# Fitting a helical minibinder to DhaS

How do you cover a patch of aromatic and aliphatic side chains when glutamates line its edges? A binder has to bury the greasy surface without stranding those charges away from water or a polar partner. That is the problem at this site on DhaS, the dihydroxyacetone kinase transcriptional activator from Oscillospiraceae.

Target sequence: MADSMITKQALAASIKELMEREPLSKISVGDITSNCGVNRQTFYYHFKDKYELVNWIYYTETVKLMSSFSDRAHWTDGLGALCRYMRDNKRFYINALSTPGQNSFQEYLLEFARGLVRSLAEELLGESPIGEEDLEFIADFYAFAFVGLIMKWARHGMKEEPDGYILRVKEMTDASIHYALEKYKKE

Starting 94-residue minibinder: SRRLRGRLFPLKLALLKIAFFAIYVRSMDPEQRERRRREIREEARRAQRRFNRAADELKREIRRAGGGRSARRLIRSVESIRRRANAILDRILS

Predicted complex (target, then binder):
């Protein structure tokens, strides 16, 4: 229902505004609803708790970022765009990711990174066949590394510039992925 | 060709959005998920129809551009992406 989406967006804007000033752990549902003029029953109709609201924000913002991607994306362009987006919204992301039990953002990052690495691998392989299990393993290997580095960067305050940081990731990946693909491709 | 291979990007992006949707659905409280079951299933079906239509259209364009090894490999890539997307959506719809 259209009213349902408007309400969810108002709740999301409210909690993001409060998170500029307070840790997520100190923000109550009452704070959120008072800040945007919605009653508590309406909040609980949409979300079990504030953590489900944060998960909805992760989902909708990552989808929005994805929709803004243009024609051609090098795998590093996508990763850079993600890191710049997180840094542009760093008060929200540092606050949310510092809160125990907020693991779902990592799942979005992993799926994103897997897709990027898979696309790179398929481009480098060209017409050479590779087992699907091996391709999935390669995608996982690099995706977990990327997400681990991004999460560390985020939790330490996003101090490094994203472009320089991503260049290092690209150099390490480029140096090693050709060897991995040669090892697993089929003749 | 390279131009047709670039046409895979919208499908890969759609697959990723479907995966994101599945992550969100899994993160919901079971009672919330059940209460929204009809809404979630409707969104999944719409995504599935849109995805399959786009995949079928791309396969037709690849076939029109020519036959050969490159075309067959691109069609296999489209089918691989489609299988992955439908596996996710079928799990939501089951």

Every structure and effect on binding here comes from computation, with nothing measured at the bench.

The binder's first helix lies across target Y59, M66, Y108 and F112. The following loop and second helix meet the target between Y44 and E52, while the third helix runs past target R118 and E127. Mutations always refer to the binder, and each set is made on the working design, meaning the best one so far.

## The first and third helices

The first design combines L13Y and R69Y. Binder L13 rests against target M66, while R69 only grazes target E127. Predicted binding is essentially unchanged, and neither mutation is kept. Y13 reaches target F69 and W75 instead, Y69 stays marginal, and binder K17 loses its hydrogen bond to target S67. The gains and losses may simply cancel.

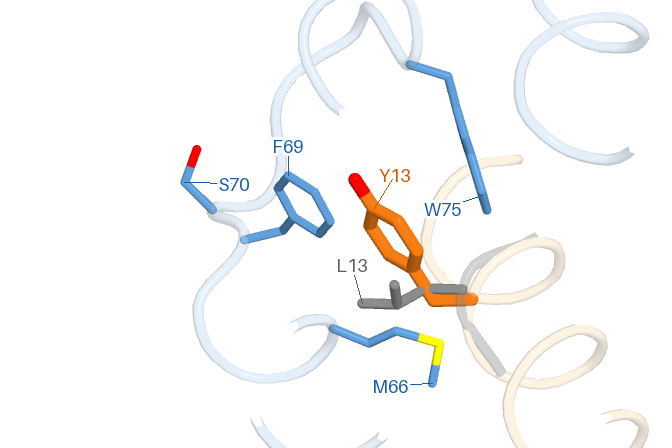
L13Y is shown with the old side chain in gray, the new one in orange, and target M66, F69, S70 and W75 in blue. Each close-up shows one of several predicted models, with close polar atoms joined by dashes; only those that persist from model to model count as bonds in the text.

Next, Y24Q comes with R69P. Binder Y24 lies against target N55, W56 and Y59, and its backbone hydrogen-bonds to target Y108; R69 is at the fringe. Predicted binding is sharply reduced, so both are dropped. No reliable bound arrangement emerges, leaving no new contacts to inspect. Losing the aromatic ring is a plausible cause, though proline could also disturb the third helix.

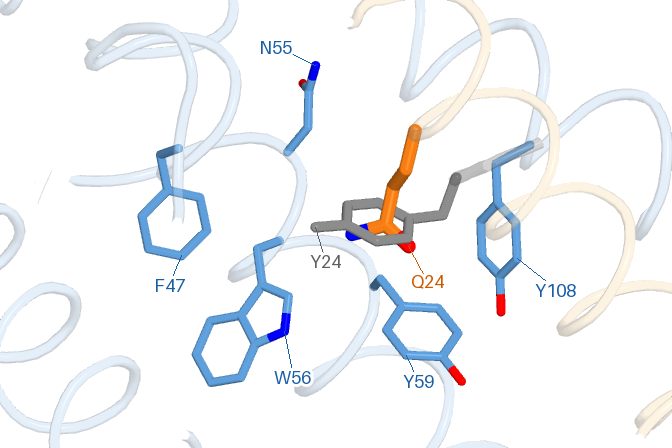
Y24Q is shown among target F47, N55, W56, Y59 and Y108.

R26K and R73W replace two arginines, the first salt-bridged to target E107 and the second leaning on target E127. The modelled interface is about as good as before, and the starting design stays. K26 finds no steady partner, W73 still touches E127, and binder F9 picks up target S70. The salt bridge seems dispensable, perhaps because water competes well for charges at the rim.

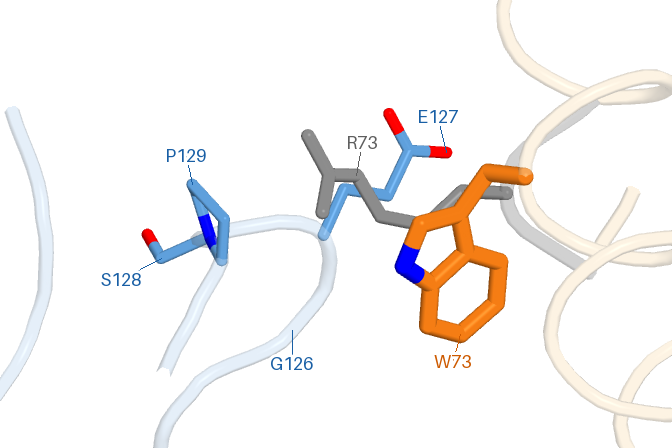
R73W appears beside target G126, E127, S128 and P129.

I23S is paired with R84K. Binder I23 nestles among target E107, Y108 and E111, and R84 lies against the similarly charged target R118. This design is predicted to bind worse and is set aside. S23 reaches only Y108, while K84 loses the packing but remains near R118's positive charge. Serine probably covers too little of the ring and the glutamates' carbon stems, although either mutation could contribute.

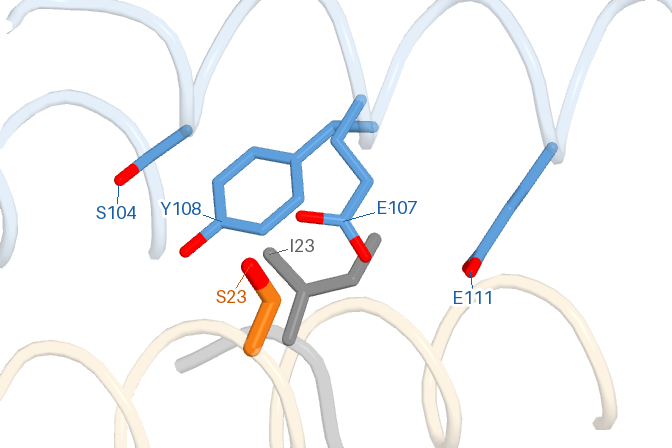
I23S is shown with target S104, E107, Y108 and E111.

K17Y and R73Y introduce two tyrosines. Binder K17 runs along target M66 and S67, hydrogen-bonding to the serine, and R73 contacts target E127. Expected affinity falls steeply, and the pair is discarded. The model cannot place the binder with confidence. Since position 73 accepts tryptophan, suspicion falls on K17Y, where a rigid ring may not fit the space of a flexible chain.

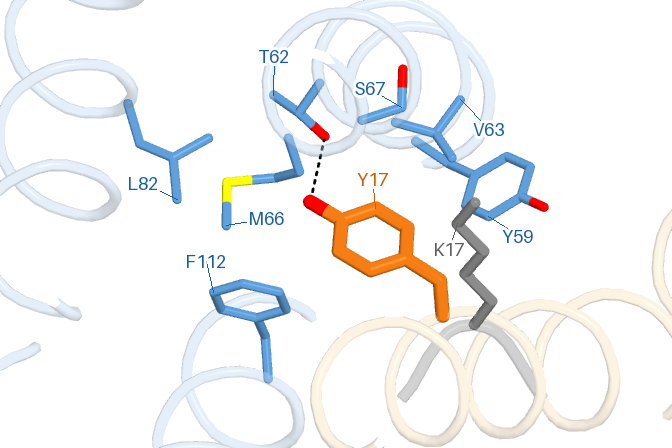
K17Y is drawn with target residues including Y59, V63, M66 and S67.

## The aromatic patch and its acidic rim

A19Q and Q32S change an alanine touching target E111 and a second-helix glutamine that hydrogen-bonds to the backbone of target Y44. Predicted binding is improved, and this becomes the working design. Q19 keeps the contact with E111 and adds a hydrogen bond, while S32 bonds to target E52. Both offer a neutral donor to a carboxylate, which likely helps compensate for displaced water. Their contributions cannot be separated.

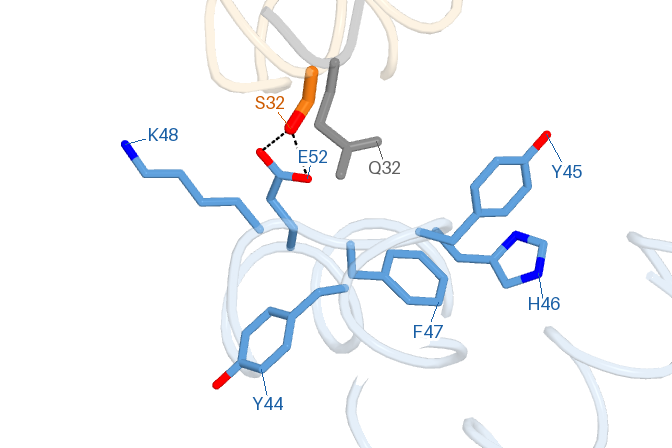
Q32S is shown near target Y44, Y45, K48 and E52.

I23V trims the isoleucine lying against target E107, Y108 and E111, and R26Y replaces the arginine paired with E107. Predicted binding holds roughly level, so neither is adopted. V23 retains E107 and Y108 but not E111, and Y26 has no consistent contact. Valine apparently supplies enough nonpolar surface, and the salt bridge again looks optional.

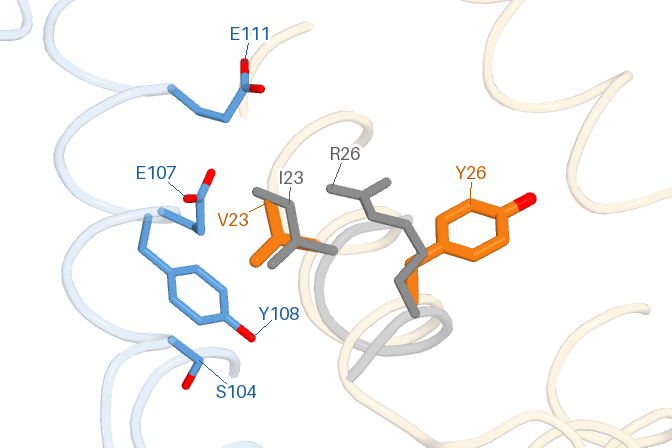
I23V and R26Y appear with target S104, E107, Y108 and E111.

F20M and Y24K alter neighboring turns of the first helix. Binder F20 sits among target Y59, T62, V63, M66 and Y108, and Y24 covers target N55, W56 and Y59. The modelled interface deteriorates severely, and the working design stands. There is no trustworthy placement to examine. Flexible chains probably substitute poorly for two broad rings, and lysine would also bring a charge onto an aromatic surface.

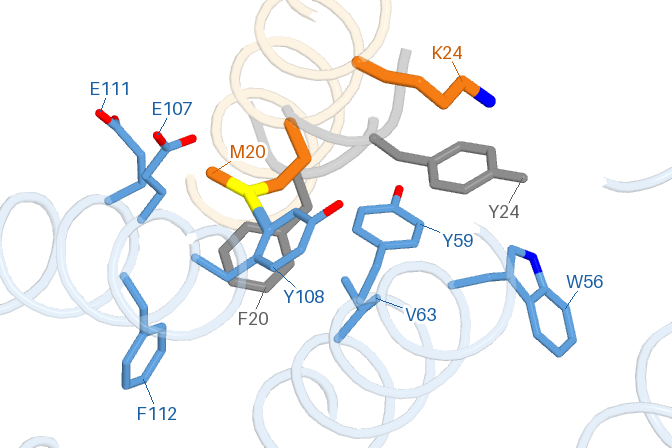
F20M and Y24K are shown with target residues including W56, Y59, V63 and Y108.

K12M and D29N each remove a charge. Binder K12 hydrogen-bonds to target S119 and pairs with target E122, while loop residue D29 forms a salt bridge with target K48. The design is predicted to bind far worse and is not kept. The binder shifts, with M12 against target F112, G115 and L16's neighbor on the target, L116. N29 still touches K48 without the salt bridge, and binder R36 loses hydrogen bonds to the backbone of target Y45 and H46. Lysine's polar contacts may help hold the helix in register, though this pair does not isolate that effect.

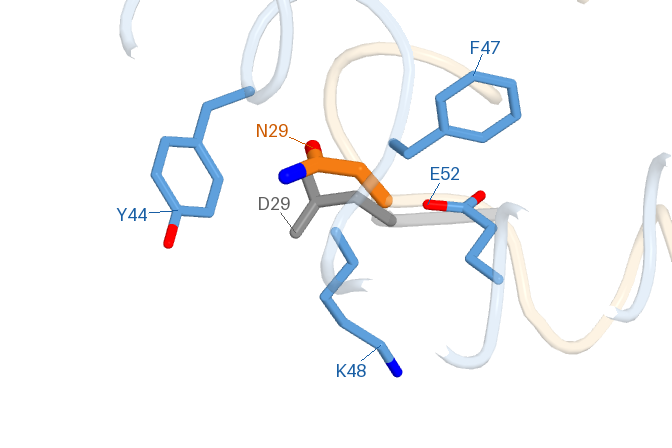
D29N is shown near target Y44, F47, K48 and E52, with the old binder laid onto the new pose.

I23S now comes with R73E, changing the residues that touch the target's E107, Y108 and E111 cluster and its E127, respectively. The pair is expected to reduce affinity and is left behind. S23 again touches only Y108, and E73 puts a negative charge beside E127. Thinner packing and repulsion are both reasonable explanations.

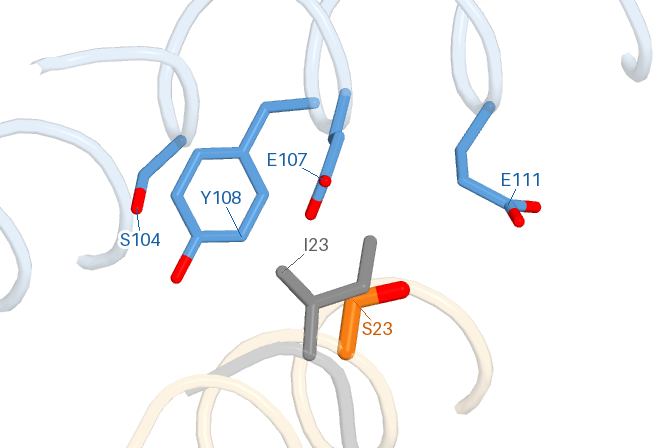
I23S is drawn against target S104, E107, Y108 and E111.

Q19H and Y24S replace the glutamine bonded to target E111 and the tyrosine covering target N55, W56 and Y59. Predicted binding drops greatly, so neither carries forward. H19 preserves the E111 contacts, but S24 merely brushes target Y108. The binder moves, and its F21 leaves target Y59. The missing ring is the likelier cause, consistent with both earlier replacements of Y24.

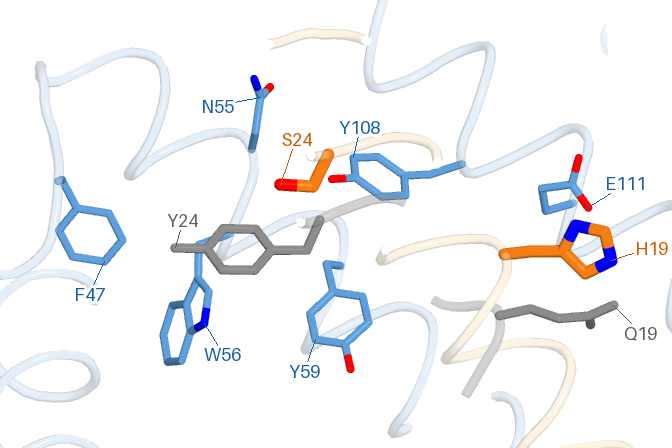
Y24S and Q19H appear among target N55, W56, Y59, Y108 and E111.

## The binder's loop and the flanks of the site

D29S is combined with S77L. Binder D29 pairs with target K48 and bonds through its backbone to target E52, while S77 on the third helix has no regular partner. The modelled interface improves, and both mutations join the working design. S29 gives up the salt bridge but keeps the backbone bond and adds a side-chain hydrogen bond to E52. L77 just skims target E122. A hydroxyl plausibly suits the neighborhood of E52 better than a carboxylate does, although leucine may also help by stabilizing its helix.

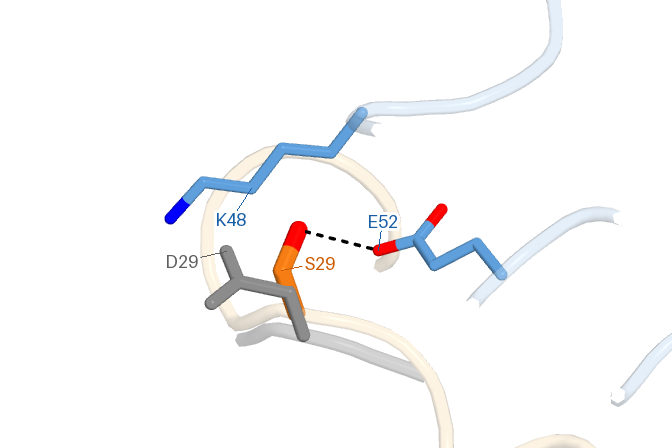
D29S is shown beside target K48 and E52.

P10L in the first helix and L74M in the third change residues with no persistent target contact. Together they are expected to enhance affinity, and both are carried forward. L10 meets target S70 and D71, while M74 still lacks a steady partner. Nearby, binder F9 trades target S70 for H74 and W75, binder K12 gains W75, and binder L13 leaves target M66. Replacing proline may regularize the helix as well as add surface against this target loop, but an indirect effect of M74 remains possible.

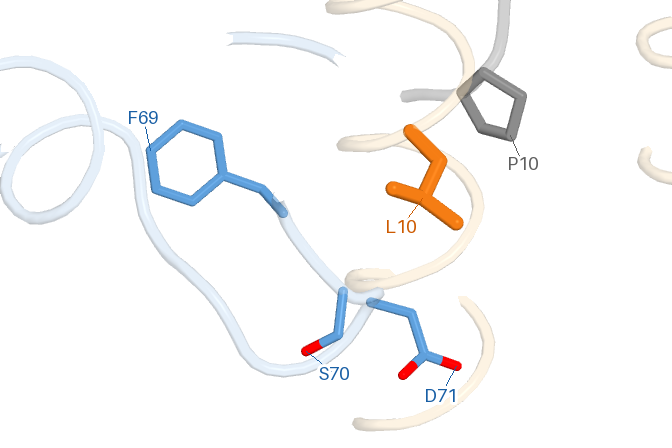
P10L is shown next to target F69, S70 and D71.

S29A and R73Q come next. Binder S29 hydrogen-bonds to target E52, and R73 now bonds to the backbone of target E122 and G126. Predicted binding is reduced, and the working design is retained. A29 touches target K48 and keeps the backbone bond to E52, but has no hydroxyl to offer. Q73 bonds to G126 but not E122. Each mutation thus removes a hydrogen bond, which may explain the decline, along with binder F9 slipping off target H74 and W75.

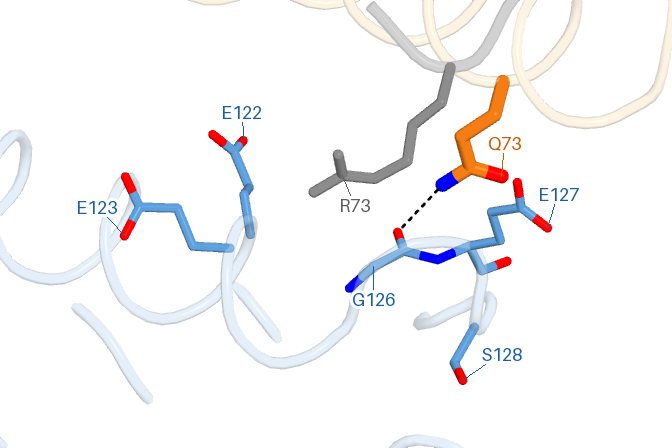
R73Q appears with target E122, E123, G126, E127 and S128.

F21V shrinks a ring resting on target Y59, and S29E replaces the serine bonded to target E52. The modelled interface deteriorates, so both are rejected. V21 still reaches Y59. E29 touches target K48 and E52, but loses the side-chain hydrogen bond and sits near target D49. An acid among acids is a likely cost, and valine may cover Y59 less fully.

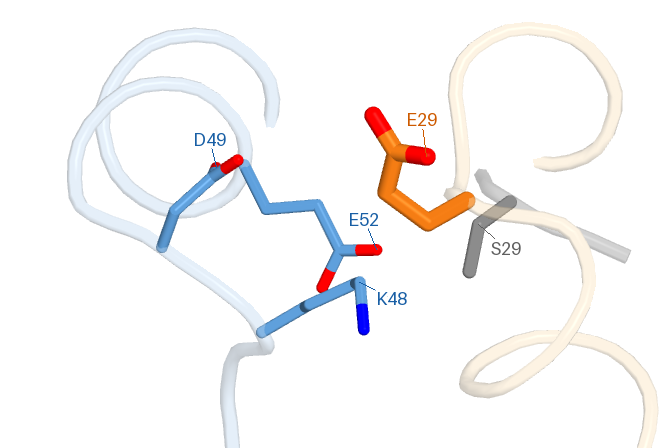
S29E is drawn with target K48, D49 and E52.

I23L and L77R change the isoleucine against target E107, Y108 and E111 and the leucine now resting on target E122. This combination is predicted to bind worse and is not taken up. L23 loses E111, R77 hydrogen-bonds to the backbone of target E122 and G126, and binder F9 and K12 both lose target W75. Valine at 23 also gives up E111 without evident cost, so that loss alone is a poor explanation. Leucine's different shape or the reduced packing at E122 and W75 may matter more.

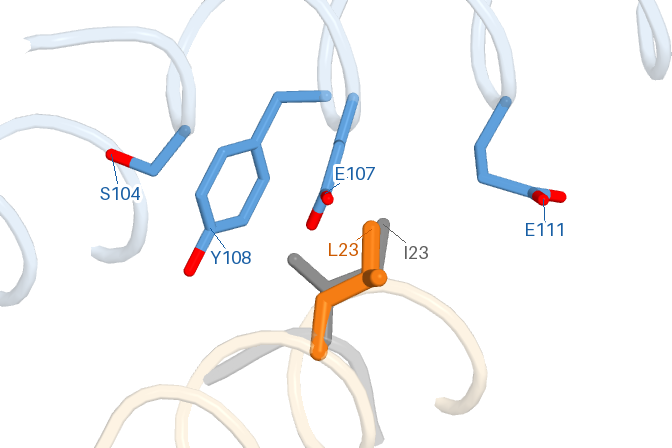
I23L is shown among target S104, E107, Y108 and E111.

## The interface as a whole

The best design carries P10L, A19Q, D29S, Q32S, L74M and S77L, and is predicted to bind far better than the start.

Final sequence: SRRLRGRLFLLKLALLKIQFFAIYVRSMSPESRERRRREIREEARRAQRRFNRAADELKREIRRAGGGRSARRMIRLVESIRRRANAILDRILS

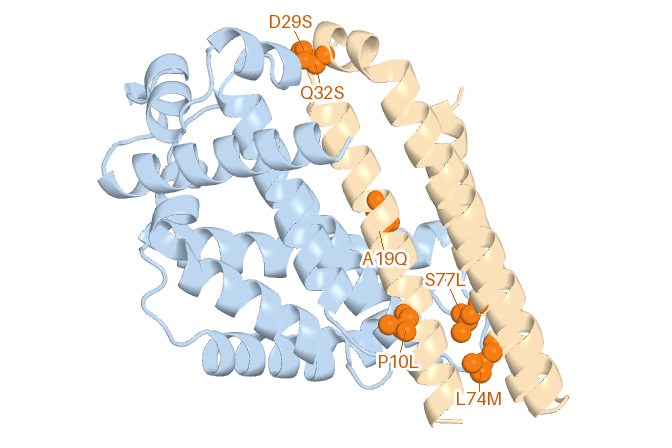
The final complex has the target in pale blue and the binder in pale orange, with side chains that differ from the start as orange spheres.

The predictions favor a first helix that lays L16, F20 and Y24 across the target's nonpolar patch, with a β-branched hydrophobe, isoleucine or valine, at 23. Binder F9, L10 and L13 extend that cover toward the target's F69 to W75 stretch. Lysines at 12 and 17 appear to suit their places by combining a carbon stem with a polar tip.

Around the acidic rim, the models favor hydrogen-bond donors: glutamine at 19 for target E111, serines at 29 and 32 for target E52, and arginine at 73 for the backbone of target E122 and G126. The salt bridge from binder position 26 looks optional.

Because the mutations come in pairs, these single-position preferences remain inferences. With that caveat, the predictions argue against removing the rings at 20 and 24, putting serine at 23, replacing K12 with a hydrophobe or K17 with an aromatic, and placing acids at 29 or 73 beside the target's own carboxylates.